Designing a nanobody against a DJ-1/PfpI family protein

The target is a DJ-1/PfpI family protein from Enterobacterales, possibly just one domain of it. All structures and binding effects described here are computed, and none has been measured.

Target sequence: FRSLFDAVVLPGGPQGSANLAANPAVIAFVARHDAAGKLICPICSAAARVLGAHGLLKGRRYVCSGDLWKAVPEGVYVDAPVVEDGNLISGKGLGHVFDFALTLSARLLGDDVPVREQAEHIYYSW

Starting nanobody (VHH): DVQLQESGGGLVQAGGSLRLSCAASGSILYALEIGWWRQAPGKEREFVARILYSEKPKLADSVKGRFTISIDSAENTLALQMNRLKPEDTAVYYCFAIDESEYWGQGTQVTVSS

The predicted pose of the binder on its target:
């Protein structure tokens, strides 16, 4: 698979994230996009379970759910709803999914204005 | 509730071997990290060994070459094979897991006599 996407979004969930983390093709796919500077967007447990478990969080600022950060000492955990560090956009969990999605959208568009209009349209303060 | 229960501790002579087991609740072997810590009298808990998902096991420098950590998926257990035991390995050994929360077993005593 030669073409690259603009962003790779990694959903949470303990079983789903475990299955993704165990698949070498998925990890290679994520690593290729990361190396190319494409957006890597884990939410909830995915930052730790998928990226952290394979050394992709070394020296990078990120957030994840629960106590999972304790298993990734080489990353720089920042307890916030959404954390951006270069091409890495991570979200803490489901309660922040709108902040996560809107932040990702603004990065894809390179423009906050249409994203703020969409947030207002759905009655969400962003 | 997640439960971790250690077994296999005991008294052994220096140079001997011992195998610890940790019985785990069904899903905890899918935890991001699972492993062993130990605590000698009057000391803080210290890392012994861990397994992350598909990563190679990591062991503390003091036990490398002597201890092996493994998961038996069929038995749903975590194991620590301890060879060439030394008196300084005497400690309470705790099974632990890190997932959405941090979980600890009750501990099993290992005593290595000279």
């Amino acid at each position: 698979f030669r073409s690259l996407f603009d962003a790779v979004v990694l959903p949470g969930g303990p079983q789903g994230s475990a299955n993704l983390a165990a698949n070498p093709a998925v990890i290679a796919f994520v690593a290729r996009h990361d190396a190319a500077g494409k957006l890597i967007c884990p939410i909830c447990s995915a930052a730790a379970r998928v990226l952290g478990a394979h050394g992709l969080l070394k020296g990078r600022r990120y957030v994840c759910s629960g106590d999972l950060w304790k298993a990734v000492p080489e990353g720089v955990y920042v307890d916030a709803p959404v954390v951006e560090d270069g091409n890495l956009i991570s979200g803490k969990g489901l309660g922040h999914v709108f902040d996560f999605a809107l932040t990702l959208s603004a990065r894809l568009l390179g423009d906050d204005v249409p994203v703020r209009e969409q947030a207002e349209h759905i009655y969400y303060s962003w | 509730d997640v439960q971790l229960q250690e077994s296999g501790g005991g008294l052994v002579q220096a140079g001997g071997s011992l195998r610890l087991s940790c019985a785990a609740s069904g899903s905890i072997l899918y935890a991001l990290e699972i492993g062993w810590w130990r605590q000698a009298p009057g000391k803080e808990r210290e890392f012994v060994a861990r397994i992350l998902y598909s990563e190679k096991p990591k062991l503390a420098d003091s036990v490398k070459g002597r201890f092996t950590i493994s998961i038996d998926s069929a038995e749903n257990t975590l194991a620590l094979q301890m060879n060439r035991l030394k008196p300084e390995d005497t400690a309470v050994y705790y099974c632990f897991a890190i997932d959405e929360s941090e979980y600890w077993g009750q501990g099993t005593q290992v005593t290595v006599s000279s």

Residues are numbered sequentially along each chain, not by an antibody scheme. The nanobody starts with all three binding loops on the target. In CDR1, L32 rests against target A48, L68 and A71, and E33 touches A71. In CDR2, Y53 lies across the helical residues A18, A21, R49 and A53, hydrogen-bonding to R49. In CDR3, I98 meets K70 and A71, D99 and E100 form salt bridges with R49, and E102 forms one with K70. This design is the first lead, and changes always refer to the binder.

1. What does E100V+S101H do in CDR3? Result: The design ranks lower and is set aside. E100 pairs with target R49 and hydrogen-bonds to S65 and the D67 backbone, while S101 only grazes D67. Valine cannot form the salt bridge, a plausible cause, but the changes come together and the model offers no reliable pose to examine.

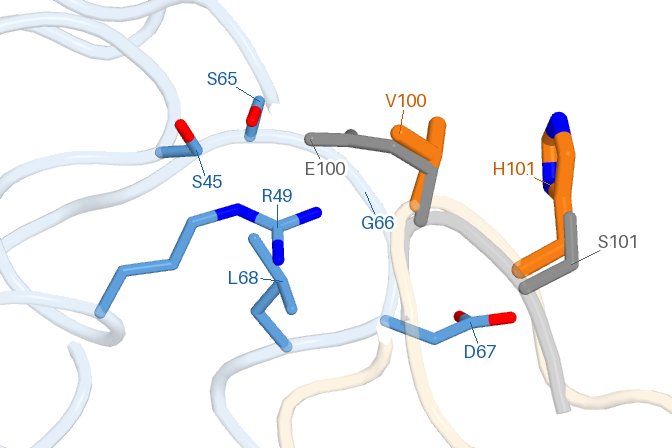
E100V+S101H near target R49, S65 and D67, with old side chains gray, new ones orange and target residues blue. Throughout, dashed lines are the polar contacts of just the one model drawn; the description keeps to bonds found in a majority of the models.

2. What if CDR1 takes L32F? Result: Computed binding goes up, and this becomes the current lead. Phenylalanine keeps leucine's contacts with target A48, L68 and A71 and adds R49, A53 and V72. The larger ring probably fills this mostly nonpolar patch more fully. Binder I98 also gains contact with D67 and L68.

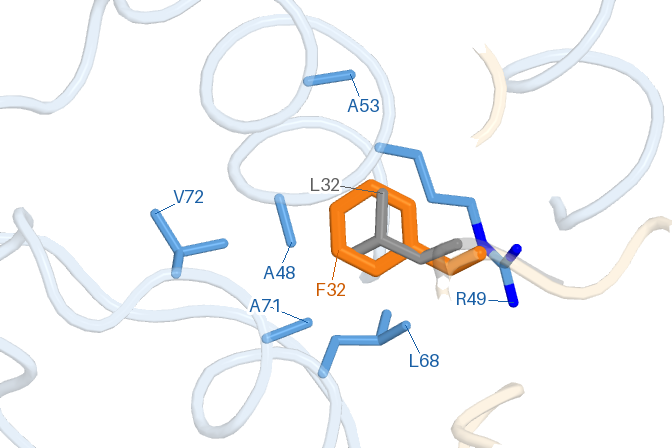
L32F among target A48, R49, A53, L68, A71 and V72.

3. How does K58Y fare in CDR2? Result: It ranks much lower and is dropped. K58 has no lasting contact with the target, and the tyrosine variant cannot be placed with confidence, so the contacts do not explain the loss.

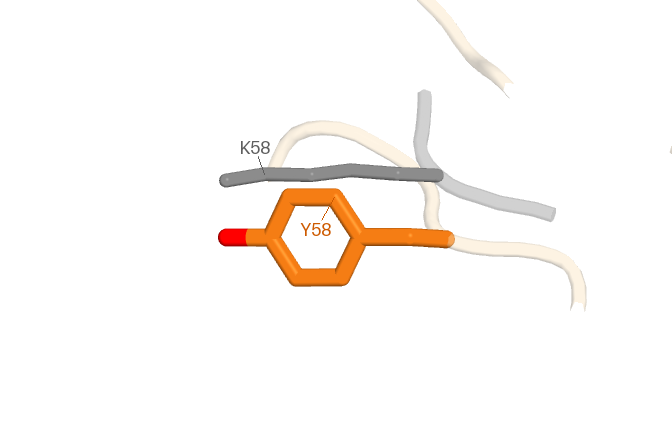
K58Y, with no target residue close enough to be drawn.

4. What about L52F, also in CDR2? Result: The change is predicted to be damaging, so the lead stands. L52 only brushes target A53 and A71. A rigid ring may suit this space less well than leucine, though no dependable pose emerges to show it.

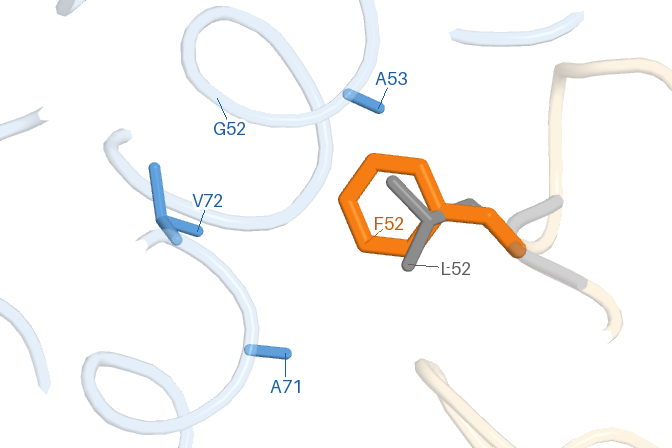
L52F beside target G52, A53, A71 and V72.

5. How does CDR3 respond to D99Q+S101Q+E102D? Result: Computed binding falls sharply, and nothing is kept. Glutamine removes the charge that D99 presents to target R49, and aspartate shortens the reach of E102 toward K70. Either could matter, as could S101Q, but the binding mode is too uncertain to tell.

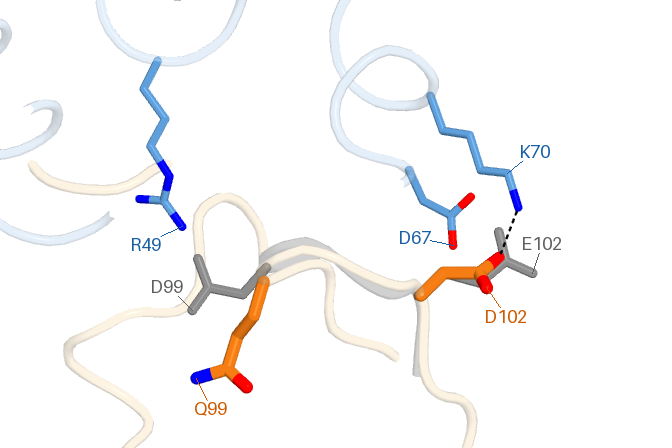
D99Q and E102D near target R49, D67 and K70.

6. What follows from F32Y in CDR1? Result: It underperforms badly in silico, and F32 stays. The only addition is a hydroxyl, on a ring surrounded by target A48, A53, L68, A71 and V72. No trustworthy pose results, but a polar group may be crowded here or lack a hydrogen-bond partner.

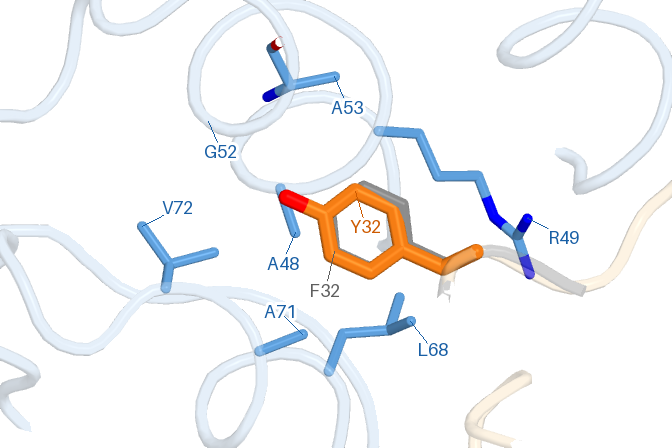
F32Y with target A48, R49, A53, L68, A71 and V72.

7. What does E33A+Y53S+S101T do across the three loops? Result: The design ranks far lower and is discarded. E33 touches target A71, while Y53 covers A18, A21 and R49, a span serine cannot match. The missing ring is a reasonable suspect, though three changes and an unresolved pose leave the cause open.

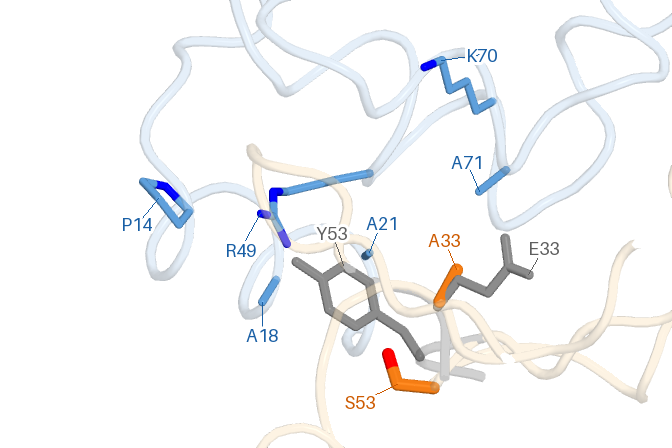
E33A and Y53S near target A18, A21, R49 and A71.

8. And Y53F by itself? Result: Computed binding goes down, leaving the lead unchanged. Phenylalanine keeps the ring but lacks the hydroxyl suited to Y53's hydrogen bond with target R49. The pose is uncertain, yet this single change suggests that the hydroxyl contributes.

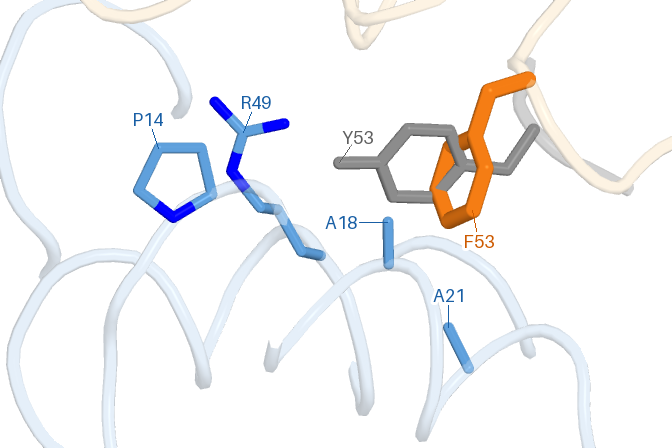
Y53F beside target P14, A18, A21 and R49.

9. How does Y53W+I98V compare? Result: The pair is predicted to be highly damaging and is rejected. Tryptophan brings a bulkier ring to the site by target A18, A21 and R49, while valine trims a side chain touching D67, L68, K70 and A71. With no convincing placement, their effects cannot be separated here.

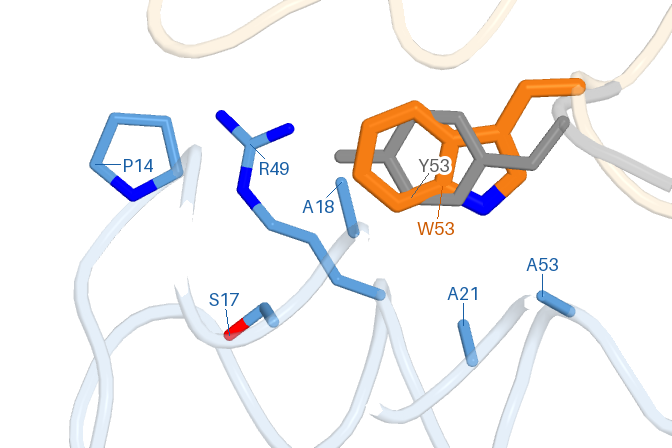
Y53W near target A18, A21, R49 and A53.

10. What comes of E33A+K58Y+E100D? Result: It outperforms the current lead by a wide margin in silico and replaces it. A33 only skims target A71, and Y58 lies against the loop residues P73 and E74. D100 keeps the R49 salt bridge without E100's hydrogen bonds to S65 and D67. Elsewhere, binder W37 reaches K70, F47 meets P73 and R50 pairs with E74. Meanwhile F32 loses A53 and V72, and Y53's hydrogen bond now goes to the backbone of R49.

The nanobody seems to settle differently, engaging more of the target. No single change earns the credit, and since K58Y alone ranks much lower, the effect of Y58 apparently depends on its companions.

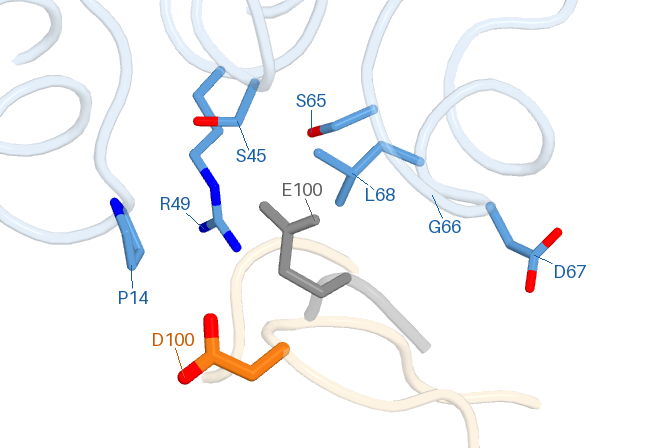
E100D near target R49, S65, D67 and L68.

11. What does Y53Q+Y58S do to CDR2? Result: Computed binding drops steeply, and both tyrosines stay. Y53 spans target A18, A21, R49 and A53, and Y58 covers P73 and E74. The polar replacements offer no comparable flat surface, which may be why the model finds no settled arrangement.

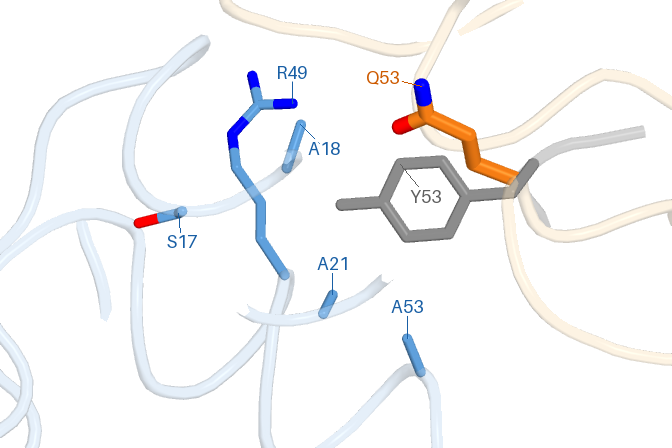
Y53Q near target A18, A21, R49 and A53.

12. What happens with Y53W alone? Result: It ranks far below the current lead and is dropped. Tryptophan touches target A21 and A22 but gives up A18, R49, A53 and the hydrogen bond to R49's backbone. Binder K56 also loses A53. New contacts from F32 to V72 and D100 to P14 evidently do not compensate, and the ring seems too large for tyrosine's place.

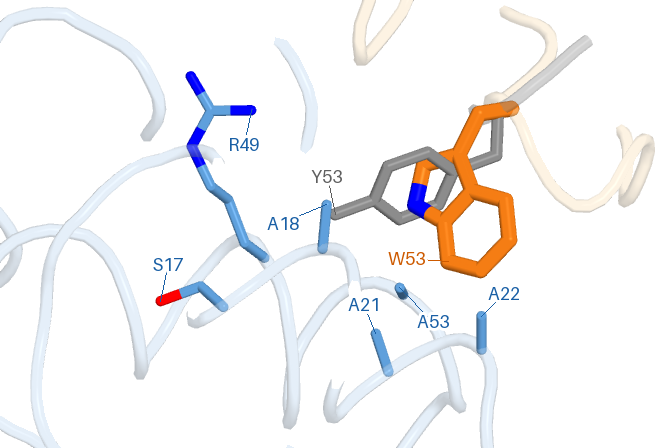
Y53W with target A18, A21, A22, R49 and A53.

13. How does R50L+D99W fare, in CDR2 and CDR3? Result: It underperforms heavily in silico and is not kept. R50 pairs with target E74 and hydrogen-bonds to the A71 backbone, while D99 pairs with R49. The pose becomes unreliable, plausibly because two salt bridges give way to uncharged, hydrophobic side chains.

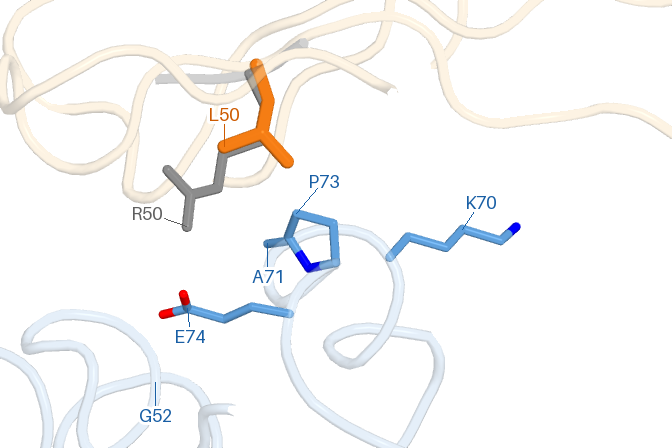
R50L near target A71, P73 and E74.

14. What about Y53G+Y58D+I98T? Result: The design ranks much lower, so the lead holds. Glycine removes the ring at 53, aspartate puts a negative charge near target E74, and threonine brings polarity beside L68. Each could hurt, and there is no credible pose to distinguish them.

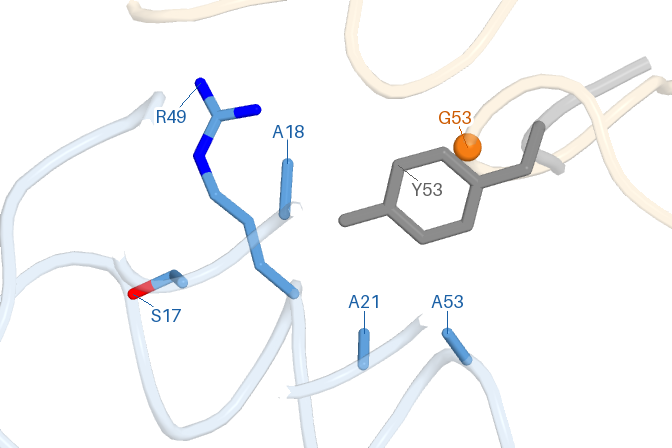
Y53G near target A18, A21, R49 and A53.

15. What does K56R do in CDR2? Result: The change is predicted to be tolerated, ranking about level, and the lead keeps K56. Both long, positively charged side chains lean against target A53, so the exchange appears to add nothing.

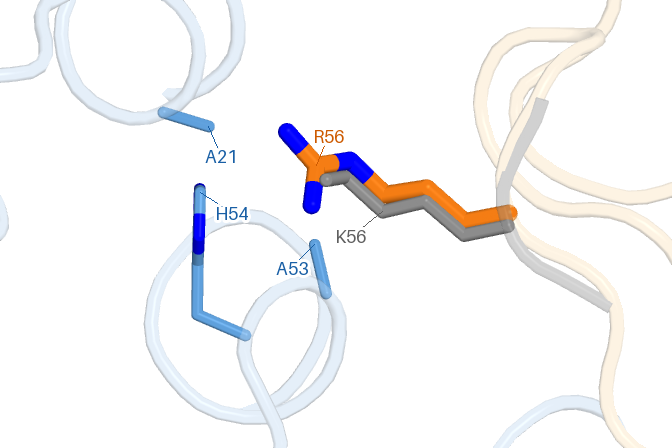
K56R beside target A21, A53 and H54.

16. How does F32Q+L52I+E102G compare? Result: Computed binding goes down greatly, and all three changes are dropped. Glutamine puts a polar group where F32 meets target A48, L68 and A71, isoleucine alters the shape facing A53, and glycine removes the K70 salt bridge. The complex is poorly defined, so their shares are unknown.

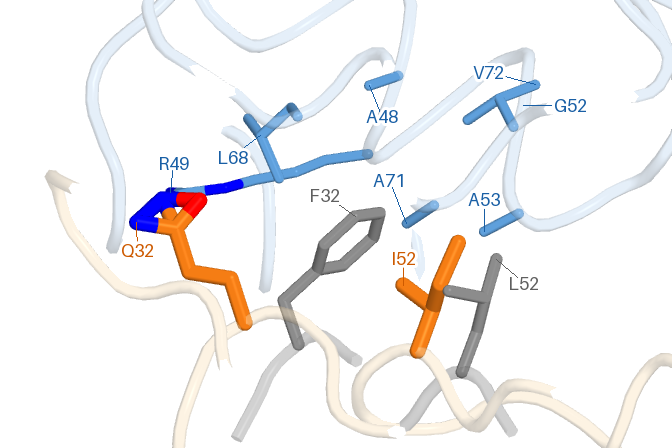
F32Q and L52I near target A48, A53, L68 and A71.

17. What comes of I28L+I98V, in CDR1 and CDR3? Result: The pair is predicted to be advantageous and becomes the current lead. Position 28 makes no consistent target contact with either residue. V98 keeps L68 and adds D67, while binder F96 now reaches K70. The smaller valine may let CDR3 sit closer, though I28L could act indirectly. This also hints that Y53W was the trouble in design 9.

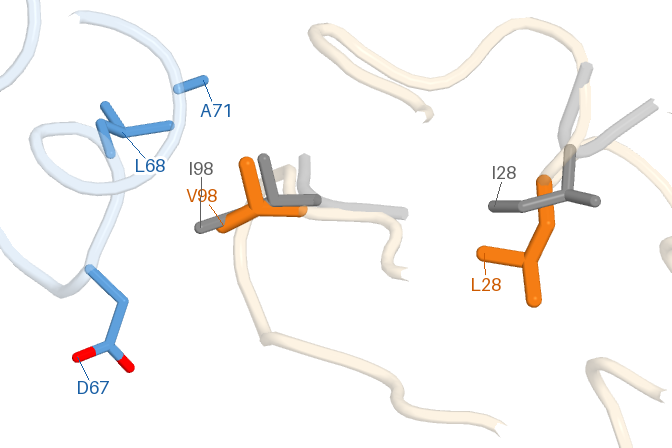
I28L+I98V with target D67, L68 and A71.

18. What does L52F+S101T do? Result: It ranks lower and is set aside. F52 extends leucine's contact with target A53 to G52, A71 and V72, and T101 grazes D67. Binder K56 trades A53 for a hydrogen bond to H54, and Y58 loses P73. As L52F also underperforms in design 4, the ring may disturb its neighbors despite touching more of the target.

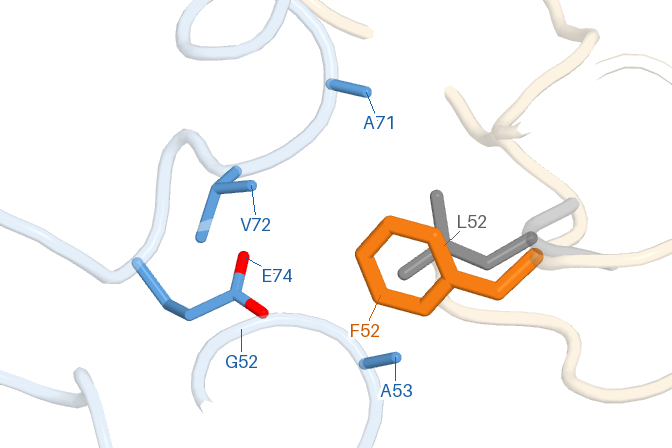
L52F among target G52, A53, A71, V72 and E74.

The best overall is design 17, which carries I28L+L32F+E33A+K58Y+I98V+E100D. It ranks far higher than the start and has a confidently predicted interface.

Final sequence: DVQLQESGGGLVQAGGSLRLSCAASGSLLYAFAIGWWRQAPGKEREFVARILYSEKPYLADSVKGRFTISIDSAENTLALQMNRLKPEDTAVYYCFAVDDSEYWGQGTQVTVSS

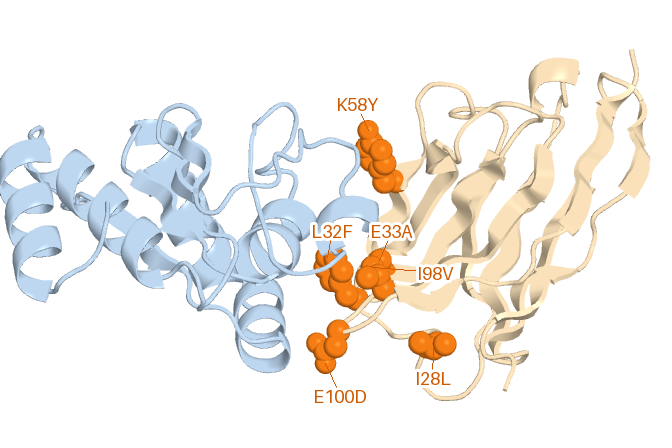
The final complex, with the target pale blue, the binder pale orange and side chains that differ from the start as orange spheres.

The predictions favor two well-fitted aromatic residues on the binder: phenylalanine at 32 against target A48, L68 and A71, and tyrosine at 53 across A18, A21 and A53, hydrogen-bonded to R49's backbone. They also favor complementary charges, with D99 and D100 facing target R49, E102 facing K70 and R50 facing E74, although these salt bridges are removed only in combined changes.

Around this core, the preferred design has leucine at 52 and a compact valine at 98 near target L68, with W37 and F96 against K70 and F47 against P73. Y58 covers P73 and E74, but is favored only alongside A33 and D100. Position 56 accepts lysine or arginine. The predictions advise against polar groups at 32, any of the tested replacements for Y53, phenylalanine at 52, and stripping charge from the residues that pair with the target.